The surface that the binder covers is a helical stretch of the target and its neighbouring loops, where nonpolar side chains lie among polar and charged ones. The target is an Rpn family recombination-promoting nuclease/putative transposase from uncultured Acetatifactor sp., possibly just one domain of it, and the binder is a 113-residue nanobody (VHH).

Target sequence: MSLIEHKTAPDYNVCMQVFRYMVYIWETYEREAETVQEGMSKRQGFLYPPILPIVYYEGARQWNVPLNFRSRIREGQTFGKYLPDFEYYLVPLRDFSNEALMEKGDEISLVMMINKLQTAEDVEKFRKLFMRPRYAP

Starting nanobody sequence: QVQLQESGGGLVQAGGSLRLSCAASGNTFILFWMGWYRQAPGKEREFVAAIDIFGITAYADSVKGRFTISRDNAKNTVYLQMNSLKPEDTAVYYCASGGKRYWGQGTQVTVSS

Predicted starting complex, target first:
Amino acid sequence: MSLIEHKTAPDYNVCMQVFRYMVYIWETYEREAETVQEGMSKRQGFLYPPILPIVYYEGARQWNVPLNFRSRIREGQTFGKYLPDFEYYLVPLRDFSNEALMEKGDEISLVMMINKLQTAEDVEKFRKLFMRPRYAP
Amino acid sequence: QVQLQESGGGLVQAGGSLRLSCAASGNTFILFWMGWYRQAPGKEREFVAAIDIFGITAYADSVKGRFTISRDNAKNTVYLQMNSLKPEDTAVYYCASGGKRYWGQGTQVTVSS
């Protein structure tokens, strides 16, 4: 599951912003599970869905914001394993041509290319263009 | 802002099979769990089966081994394959999503002995 945040300027607080969204998603998933069956989220085998935080950057300035969450925490290294840490995946769209994006050949590259070509196209159009049945692979 | 449409109900003899479908439309972006509930006349609605967006399933004990829930995320559709049907399975079957936030209109399943 991918979480996509769109930015037009560098934002030093983006990692906290995506973390807040990740927590909201996990809480919503848990609440739905508890509504399905009481106690489902308390079982030993219950797991939260994986979330890939992605930042699409369309601005002209160099993105100089650190990728990891712990860099935003005072004395983050001192407390080490007791603090949350993760990285978002940065996609600086101005640095990629449509040809370079096609060469990468992954779902992220395909989303990047669609965003450059259209401002309001939804995920379904993306899926229709690049998720065609692959009879021969 | 989410609409759920059930189909596939009907009359079947005991030991028979039916397949229910539930198609979701509208703003379906954050529907993590979809499921089936049923209500027999004079009884409270009860849980049958549920499936999340990754295919993790949960079943009521009364249907385990007989019913199979599946999901097609591309179509926003959930299926309930009901095998070895019993008269006790007779009920209106409701599709639900978003932690019971959204409900379909229900589809009648009648199992004759």
């Amino acid at each position: 599951m991918s979480l996509i945040e769109h930015k037009t300027a560098p934002d030093y607080n983006v990692c906290m912003q995506v973390f807040r969204y990740m927590v909201y998603i996990w809480e919503t998933y848990e609440r739905e599970a508890e509504t399905v069956q009481e106690g489902m989220s308390k079982r030993q085998g219950f797991l939260y869905p994986p979330i890939l935080p992605i930042v699409y950057y369309e601005g002209a300035r160099q993105w100089n914001v650190p990728l990891n969450f712990r860099s935003r925490i005072r004395e983050g290294q001192t407390f080490g394993k007791y603090l949350p840490d993760f990285e978002y995946y940065l996609v600086p769209l101005r640095d990629f041509s449509n040809e370079a994006l096609m060469e990468k050949g992954d779902e992220i590259s395909l989303v990047m290319m669609i965003n450059k070509l259209q401002t309001a196209e939804d995920v379904e159009k993306f899926r229709k263009l690049f998720m065609r049945p692959r009879y021969a692979p | 802002q989410v609409q759920l449409q059930e189909s596939g109900g009907g009359l079947v003899q005991a030991g028979g099979s039916l397949r229910l479908s539930c198609a979701a439309s509208g703003n379906t972006f954050i529907l993590f769990w979809m499921g089936w509930y049923r209500q027999a006349p004079g009884k409270e609605r009860e849980f049958v089966a549920a499936i999340d967006i990754f295919g993790i399933t949960a079943y009521a004990d009364s249907v385990k081994g007989r019913f199979t829930i599946s999901r097609d995320n591309a179509k926003n559709t959930v299926y309930l394959q009901m095998n070895s049907l019993k008269p006790e399975d007779t009920a209106v079957y409701y599709c639900a999503s978003g932690g019971k936030r959204y409900w379909g209109q229900g589809t009648q399943v009648t199992v004759s002995s």

Every structure and binding outcome here comes from prediction, and none has been measured. Residues are numbered sequentially along each chain, not by an antibody scheme.

In the starting model, the binder's CDR1 loop lays F32 against target M1, I25, T28, Y29 and E32, and W33 against target Y29, E32, A33, V36 and M40. Both make backbone hydrogen bonds to target E32. In CDR2, D52 hydrogen-bonds to target Y29, while A50 joins framework F47 against target V36. From CDR3, K100 reaches target T35. Each mutant is built on, and compared with, the best design so far, called the parent sequence.

F54M+A58K changes CDR2, and predicted binding is improved. Binder F54 rests on target P49 and P50, whereas the slimmer methionine meets only P50. Binder A58 hardly reaches target Q37 and M40, while the longer lysine lies against M40, though close to the like charge of target R43. The binder also shifts, and neither replacement can be credited alone. Both enter the parent sequence.

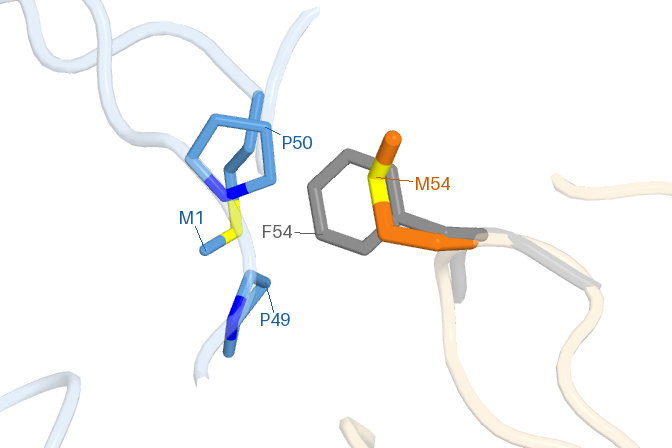
F54M near target M1, P49 and P50, with the old binder laid onto the new pose, the old side chain gray, the new one orange and target residues blue. Dashes in these pictures mark polar contacts in a single prediction; the text goes by what most predictions agree on, which may be fewer bonds.

With F32M+D52G, in CDR1 and CDR2, the modelled interaction gets much weaker. No reliable placement of the binder emerges, so new contacts cannot be read. The pair removes both the aromatic ring spread across the target helix and the carboxylate that bonds to target Y29, and either loss could be responsible.

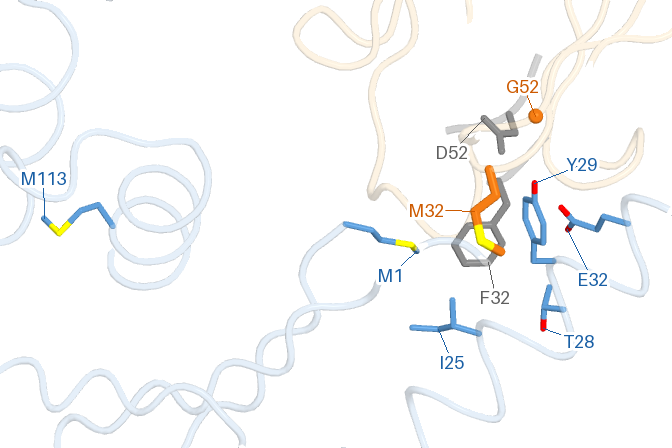
F32M+D52G with target M1, I25, T28, Y29, E32 and M113.

D52K comes out far behind in the prediction. Aspartate is short and can accept a hydrogen bond from the hydroxyl of target Y29. Lysine is long, oppositely charged and unable to accept one, which may be why the model cannot settle on a complex.

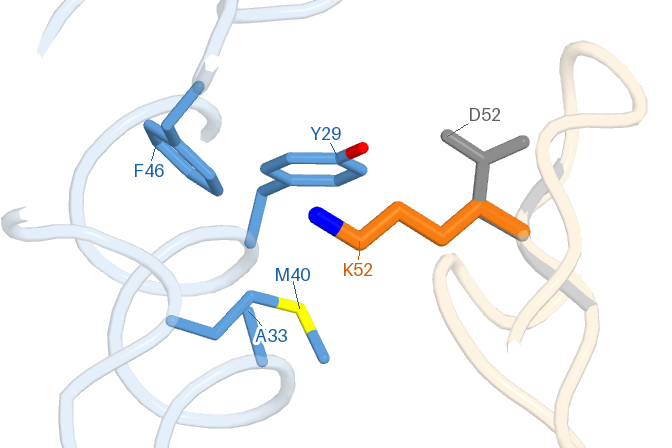
D52K laid onto the earlier design's pose, with target Y29, A33, M40 and F46.

G99Y, in CDR3, greatly reduces predicted binding. The glycine only grazes target E32 and T35, yet with tyrosine the binder's position becomes uncertain. A residue with little contact can still matter: there may be no room for a ring, or the loop may need the backbone angles that glycine allows.

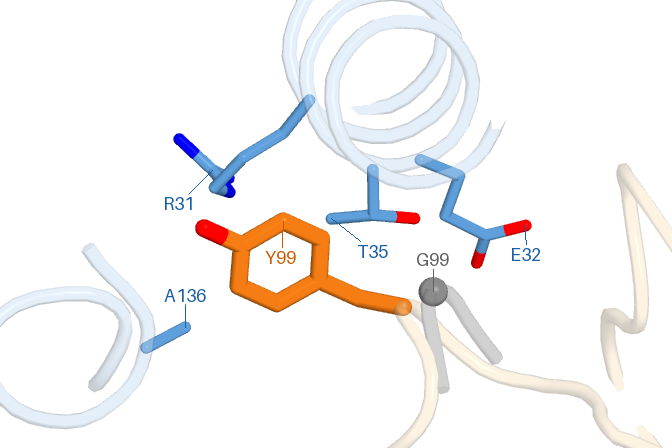
G99Y laid onto the earlier design's pose, with target R31, E32, T35 and A136.

One position earlier, G98L is expected to give a weaker binder. Leucine, like glycine, only brushes target E32, so its bulk buys no new packing. The binder moves and its F29 leaves target F126, but these contacts do not clearly explain the decline.

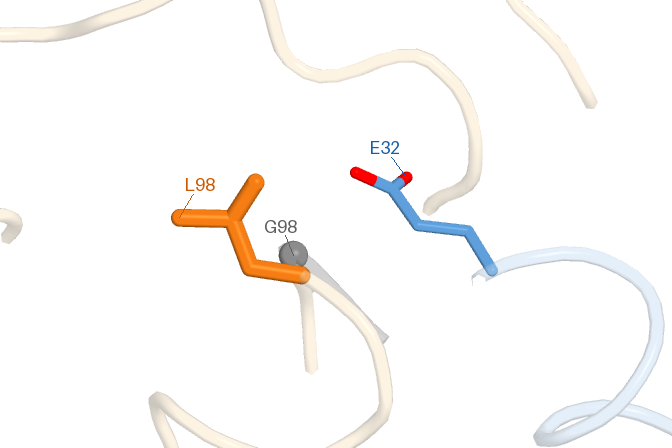
G98L beside target E32, with the old binder laid onto the new pose.

L31G, in CDR1, comes out ahead in the prediction. Neither residue has much contact with target E32, and the differences appear elsewhere. As the binder resettles, its F47 meets target Q37 and its K100 gains a backbone hydrogen bond to target T35, although its F29 parts from target F126. Removing a little-used side chain may let the loop seat better. L31G is carried forward.

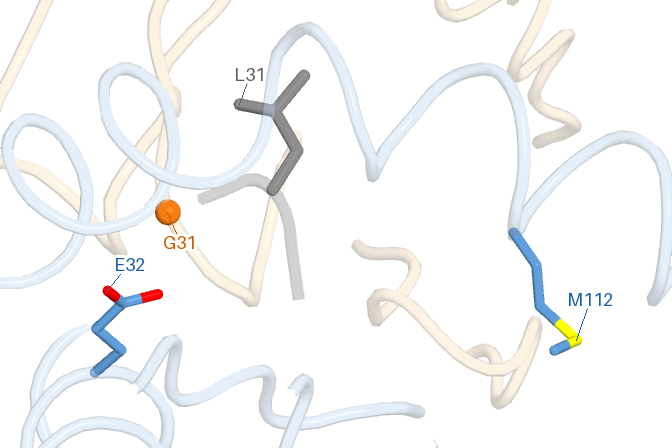
L31G with target E32 and M112.

Back in CDR3, G98I makes the modelled interaction weaker. Isoleucine does press against target E32, T35 and V36, where glycine merely skims E32. However, the binder shifts, its K100 loses its hydrogen bonding to target T35, and its F47 leaves target Q37. Together with G98L, this suggests that bulk at position 98 disturbs the wider fit, even when it adds local contact.

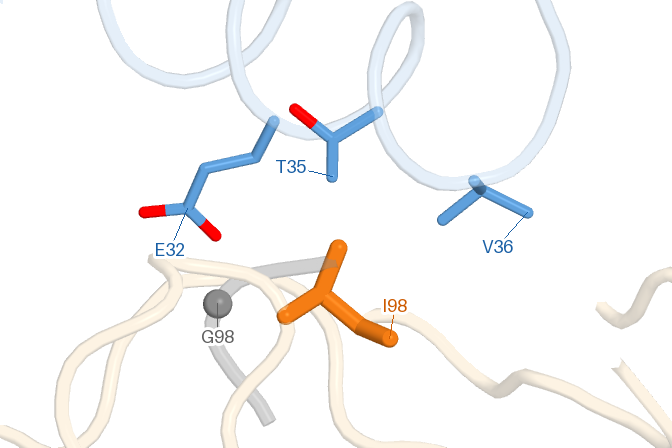
G98I with target E32, T35 and V36.

For D52I, predicted binding is sharply reduced. Isoleucine offers nonpolar surface but no side-chain partner for the hydroxyl of target Y29. The mutant has no trustworthy bound arrangement, so the missing hydrogen bond is a plausible cause that cannot be checked against new contacts.

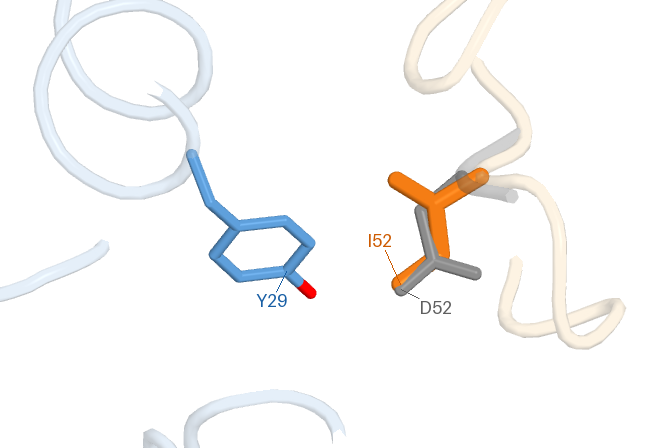
D52I laid onto the earlier design's pose, with target Y29.

The CDR2 mutant A50G falls behind the parent sequence in the prediction. Alanine's methyl group touches target V36, while glycine keeps no consistent contact. The binder also moves, and its K100 loses both packing and hydrogen bonding with target T35. Even a small nonpolar contact seems to help hold the binder in place.

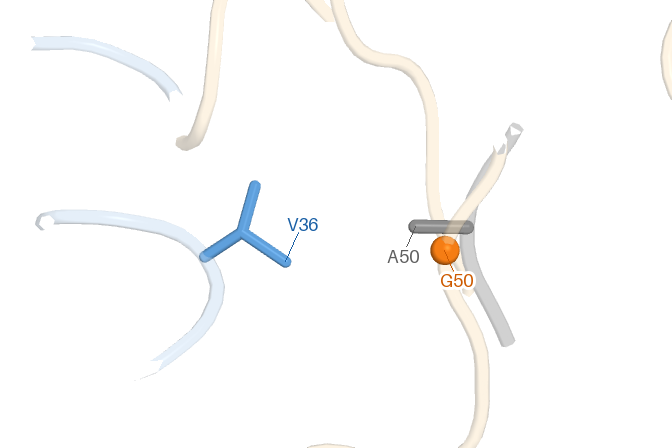
A50G with target V36.

Y102S, in CDR3, leaves predicted binding essentially unchanged. Neither tyrosine nor serine makes lasting contact with the target, which probably explains why such a large change in size is tolerated despite a shift in pose. The parent sequence keeps Y102.

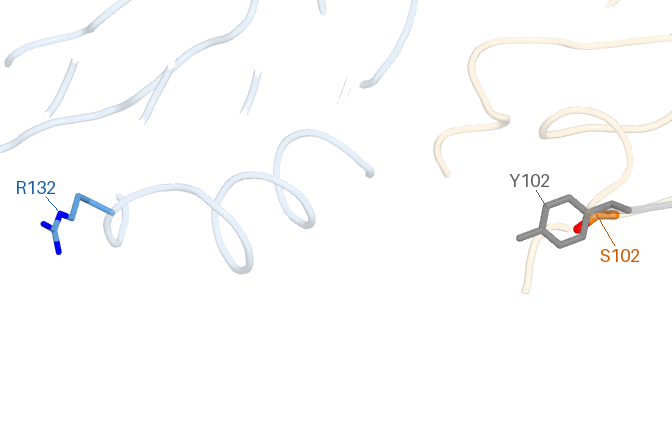
Y102S with target R132.

With A50L, the modelled interaction gets stronger. Leucine rests on target V36 as alanine does, but the binder rearranges. Its W33 gains a hydrogen bond to the backbone of target Y29, and its I53 now meets target Y29 and P49. In exchange, binder W33 and F47 leave target V36, and F47 also leaves target Q37. The progression from glycine through alanine to leucine suggests that a larger nonpolar group here positions the neighbours better. A50L joins the parent sequence.

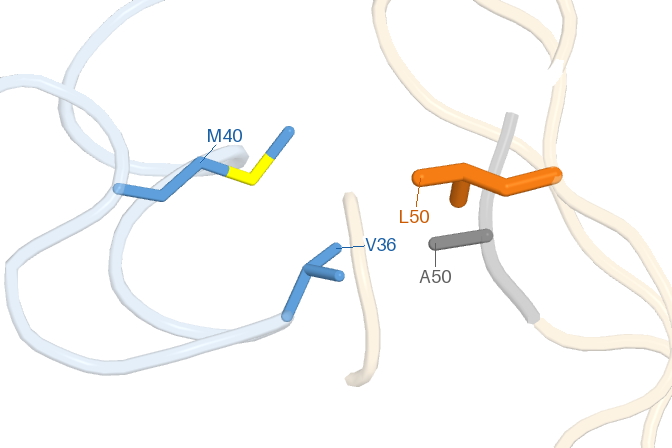
A50L with target V36 and M40.

D52R+R101K, spanning CDR2 and CDR3, is expected to be a much weaker binder. The model finds no dependable way to dock it. Binder R101 has only glancing contact with target T35, and lysine preserves its charge, whereas arginine at 52 removes the hydrogen-bond acceptor facing target Y29. D52R is the likelier cause, though this pair does not isolate it.

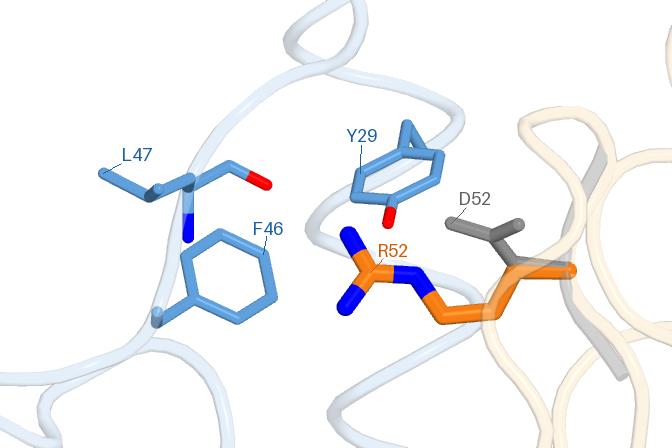
D52R laid onto the earlier design's pose, with target Y29, F46 and L47.

D52E reduces predicted binding by a wide margin. Glutamate keeps the negative charge, the hydrogen bond to target Y29 and the packing against it. Yet the binder shifts: its W33 loses its hydrogen bonds to target Y29 and E32, and takes over contact with target V36 from binder L50. The extra methylene apparently preserves the local bond at the neighbours' expense, so length seems to matter as well as chemistry.

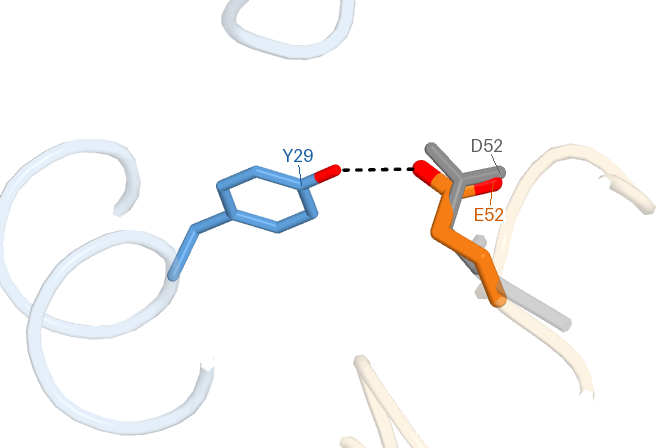
D52E with target Y29.

D52G on its own lands far behind in the prediction. Glycine leaves no side chain to meet target Y29, and no convincing complex forms in the model. This replacement is enough to account for the result of F32M+D52G, leaving the effect of F32M unknown.

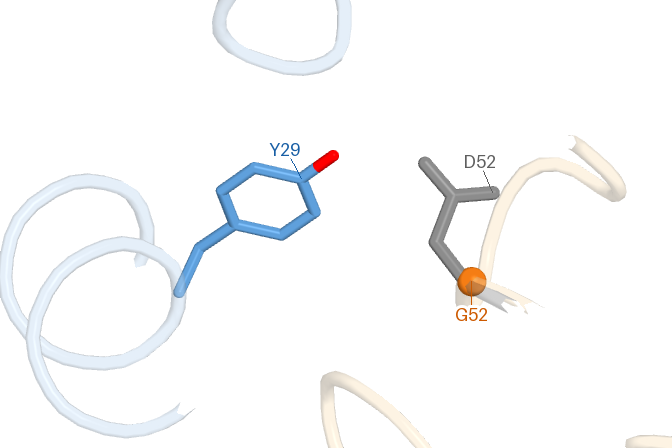
D52G laid onto the earlier design's pose, with target Y29.

In CDR1, I30G improves predicted binding. Isoleucine only skims target E32, and glycine makes similarly faint contact with target T28 and E32. The neighbours gain more: binder F29 settles against target I25 and T28, and binder G31 forms a backbone hydrogen bond to target E32. Meanwhile, binder F32 leaves target M1, and binder G99 loses a backbone bond to target E32. A more pliable CDR1 may follow the helix more closely. I30G is kept.

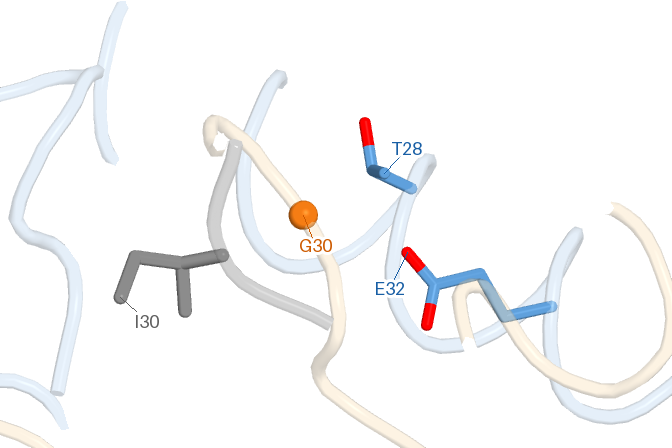
I30G beside target T28 and E32, with the old binder laid onto the new pose.

W33R makes the modelled interaction far weaker. In the parent sequence, this CDR1 tryptophan covers target Y29, E32, A33 and M40 and hydrogen-bonds to the Y29 backbone. Arginine can donate hydrogen bonds too, but probably cannot stand in for the broad nonpolar face of the indole ring. Where the mutant would sit is unresolved.

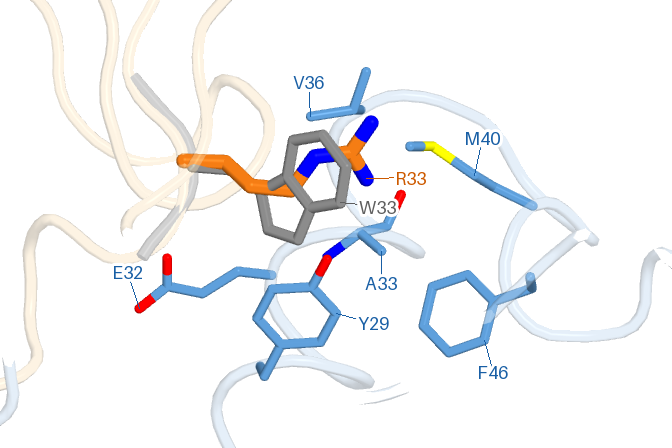
W33R laid onto the earlier design's pose, with target Y29, E32, A33, V36, M40 and F46.

The G99L mutant is expected to bind much more weakly. Glycine lies at the fringe of target E32, T35 and V36, and with leucine the binder cannot be placed reliably. Aromatic and aliphatic replacements thus fare alike, pointing to a need for small size or backbone freedom at this point in CDR3.

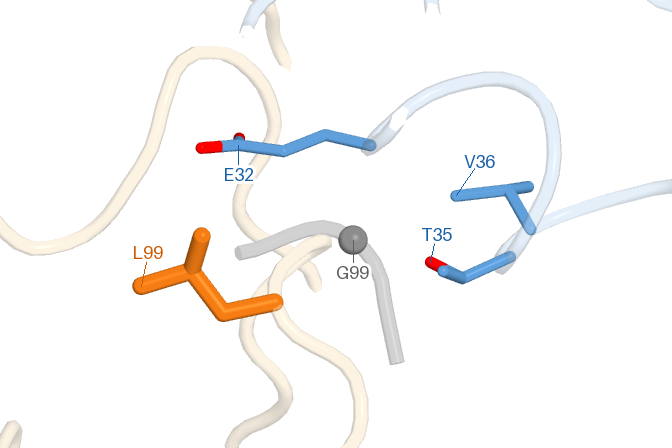
G99L laid onto the earlier design's pose, with target E32, T35 and V36.

With F32N, predicted binding drops steeply. Asparagine stays against target Y29 and E32, keeps the backbone hydrogen bond to E32 and adds a side-chain bond to it. However, it lacks phenylalanine's contact with target I25 and T28, and binder F29 also slips off T28. The added polar bond does not appear to repay the lost packing.

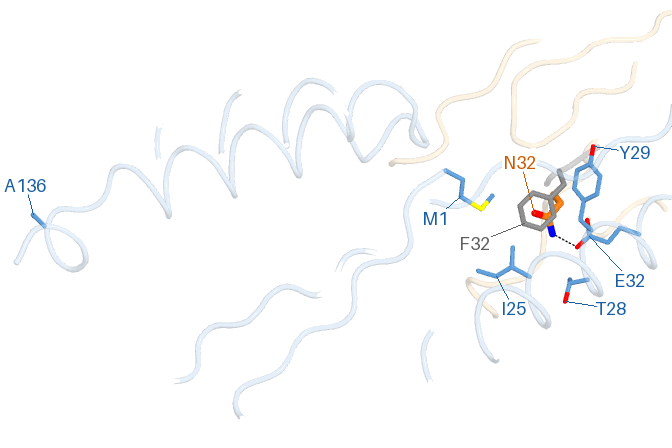
F32N with target M1, I25, T28, Y29, E32 and A136.

The best design overall carries I30G+L31G+A50L+F54M+A58K. It comes out far ahead of the starting nanobody in the prediction, and its interface is modelled with confidence.

Final sequence: QVQLQESGGGLVQAGGSLRLSCAASGNTFGGFWMGWYRQAPGKEREFVALIDIMGITKYADSVKGRFTISRDNAKNTVYLQMNSLKPEDTAVYYCASGGKRYWGQGTQVTVSS

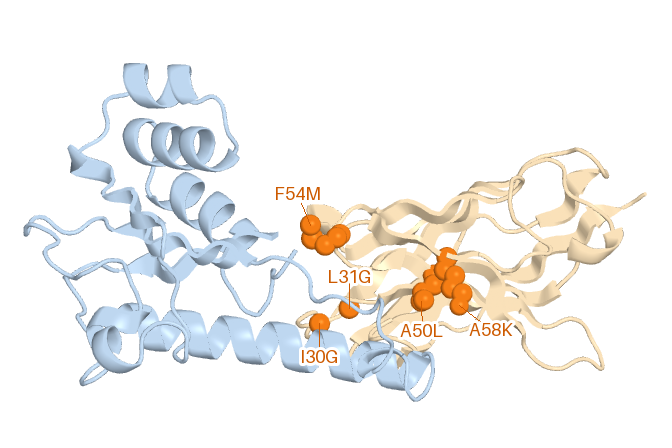
The whole final complex, with the target pale blue, the binder pale orange and side chains that differ from the start as orange spheres.

Against this target, the predictions favor an interface built on binder F32, W33 and D52, gathered around target Y29 and E32. Positions 32 and 33 are best served by aromatic side chains that cover the helix, and position 52 by aspartate, whose reach to target Y29 seems so well matched that even glutamate is a poor substitute. At position 50, leucine against target V36 is preferred to smaller residues.

Around this core, the predictions favor glycine at binder positions 30 and 31, with binder F29 lying on target I25 and T28. They also favor keeping glycine at 98 and 99, in a loop where binder G98 and K100 end up making backbone hydrogen bonds to target T35. Binder I53 and M54 extend the packing toward the target's proline-containing loop, although M54 and K58 are supported only as a pair. The changes to avoid are replacing D52, trading the aromatics at 32 and 33 for polar or charged residues, and adding bulk at 98 or 99. An added contact is best judged by what the rest of the modelled interface gives up to make room for it.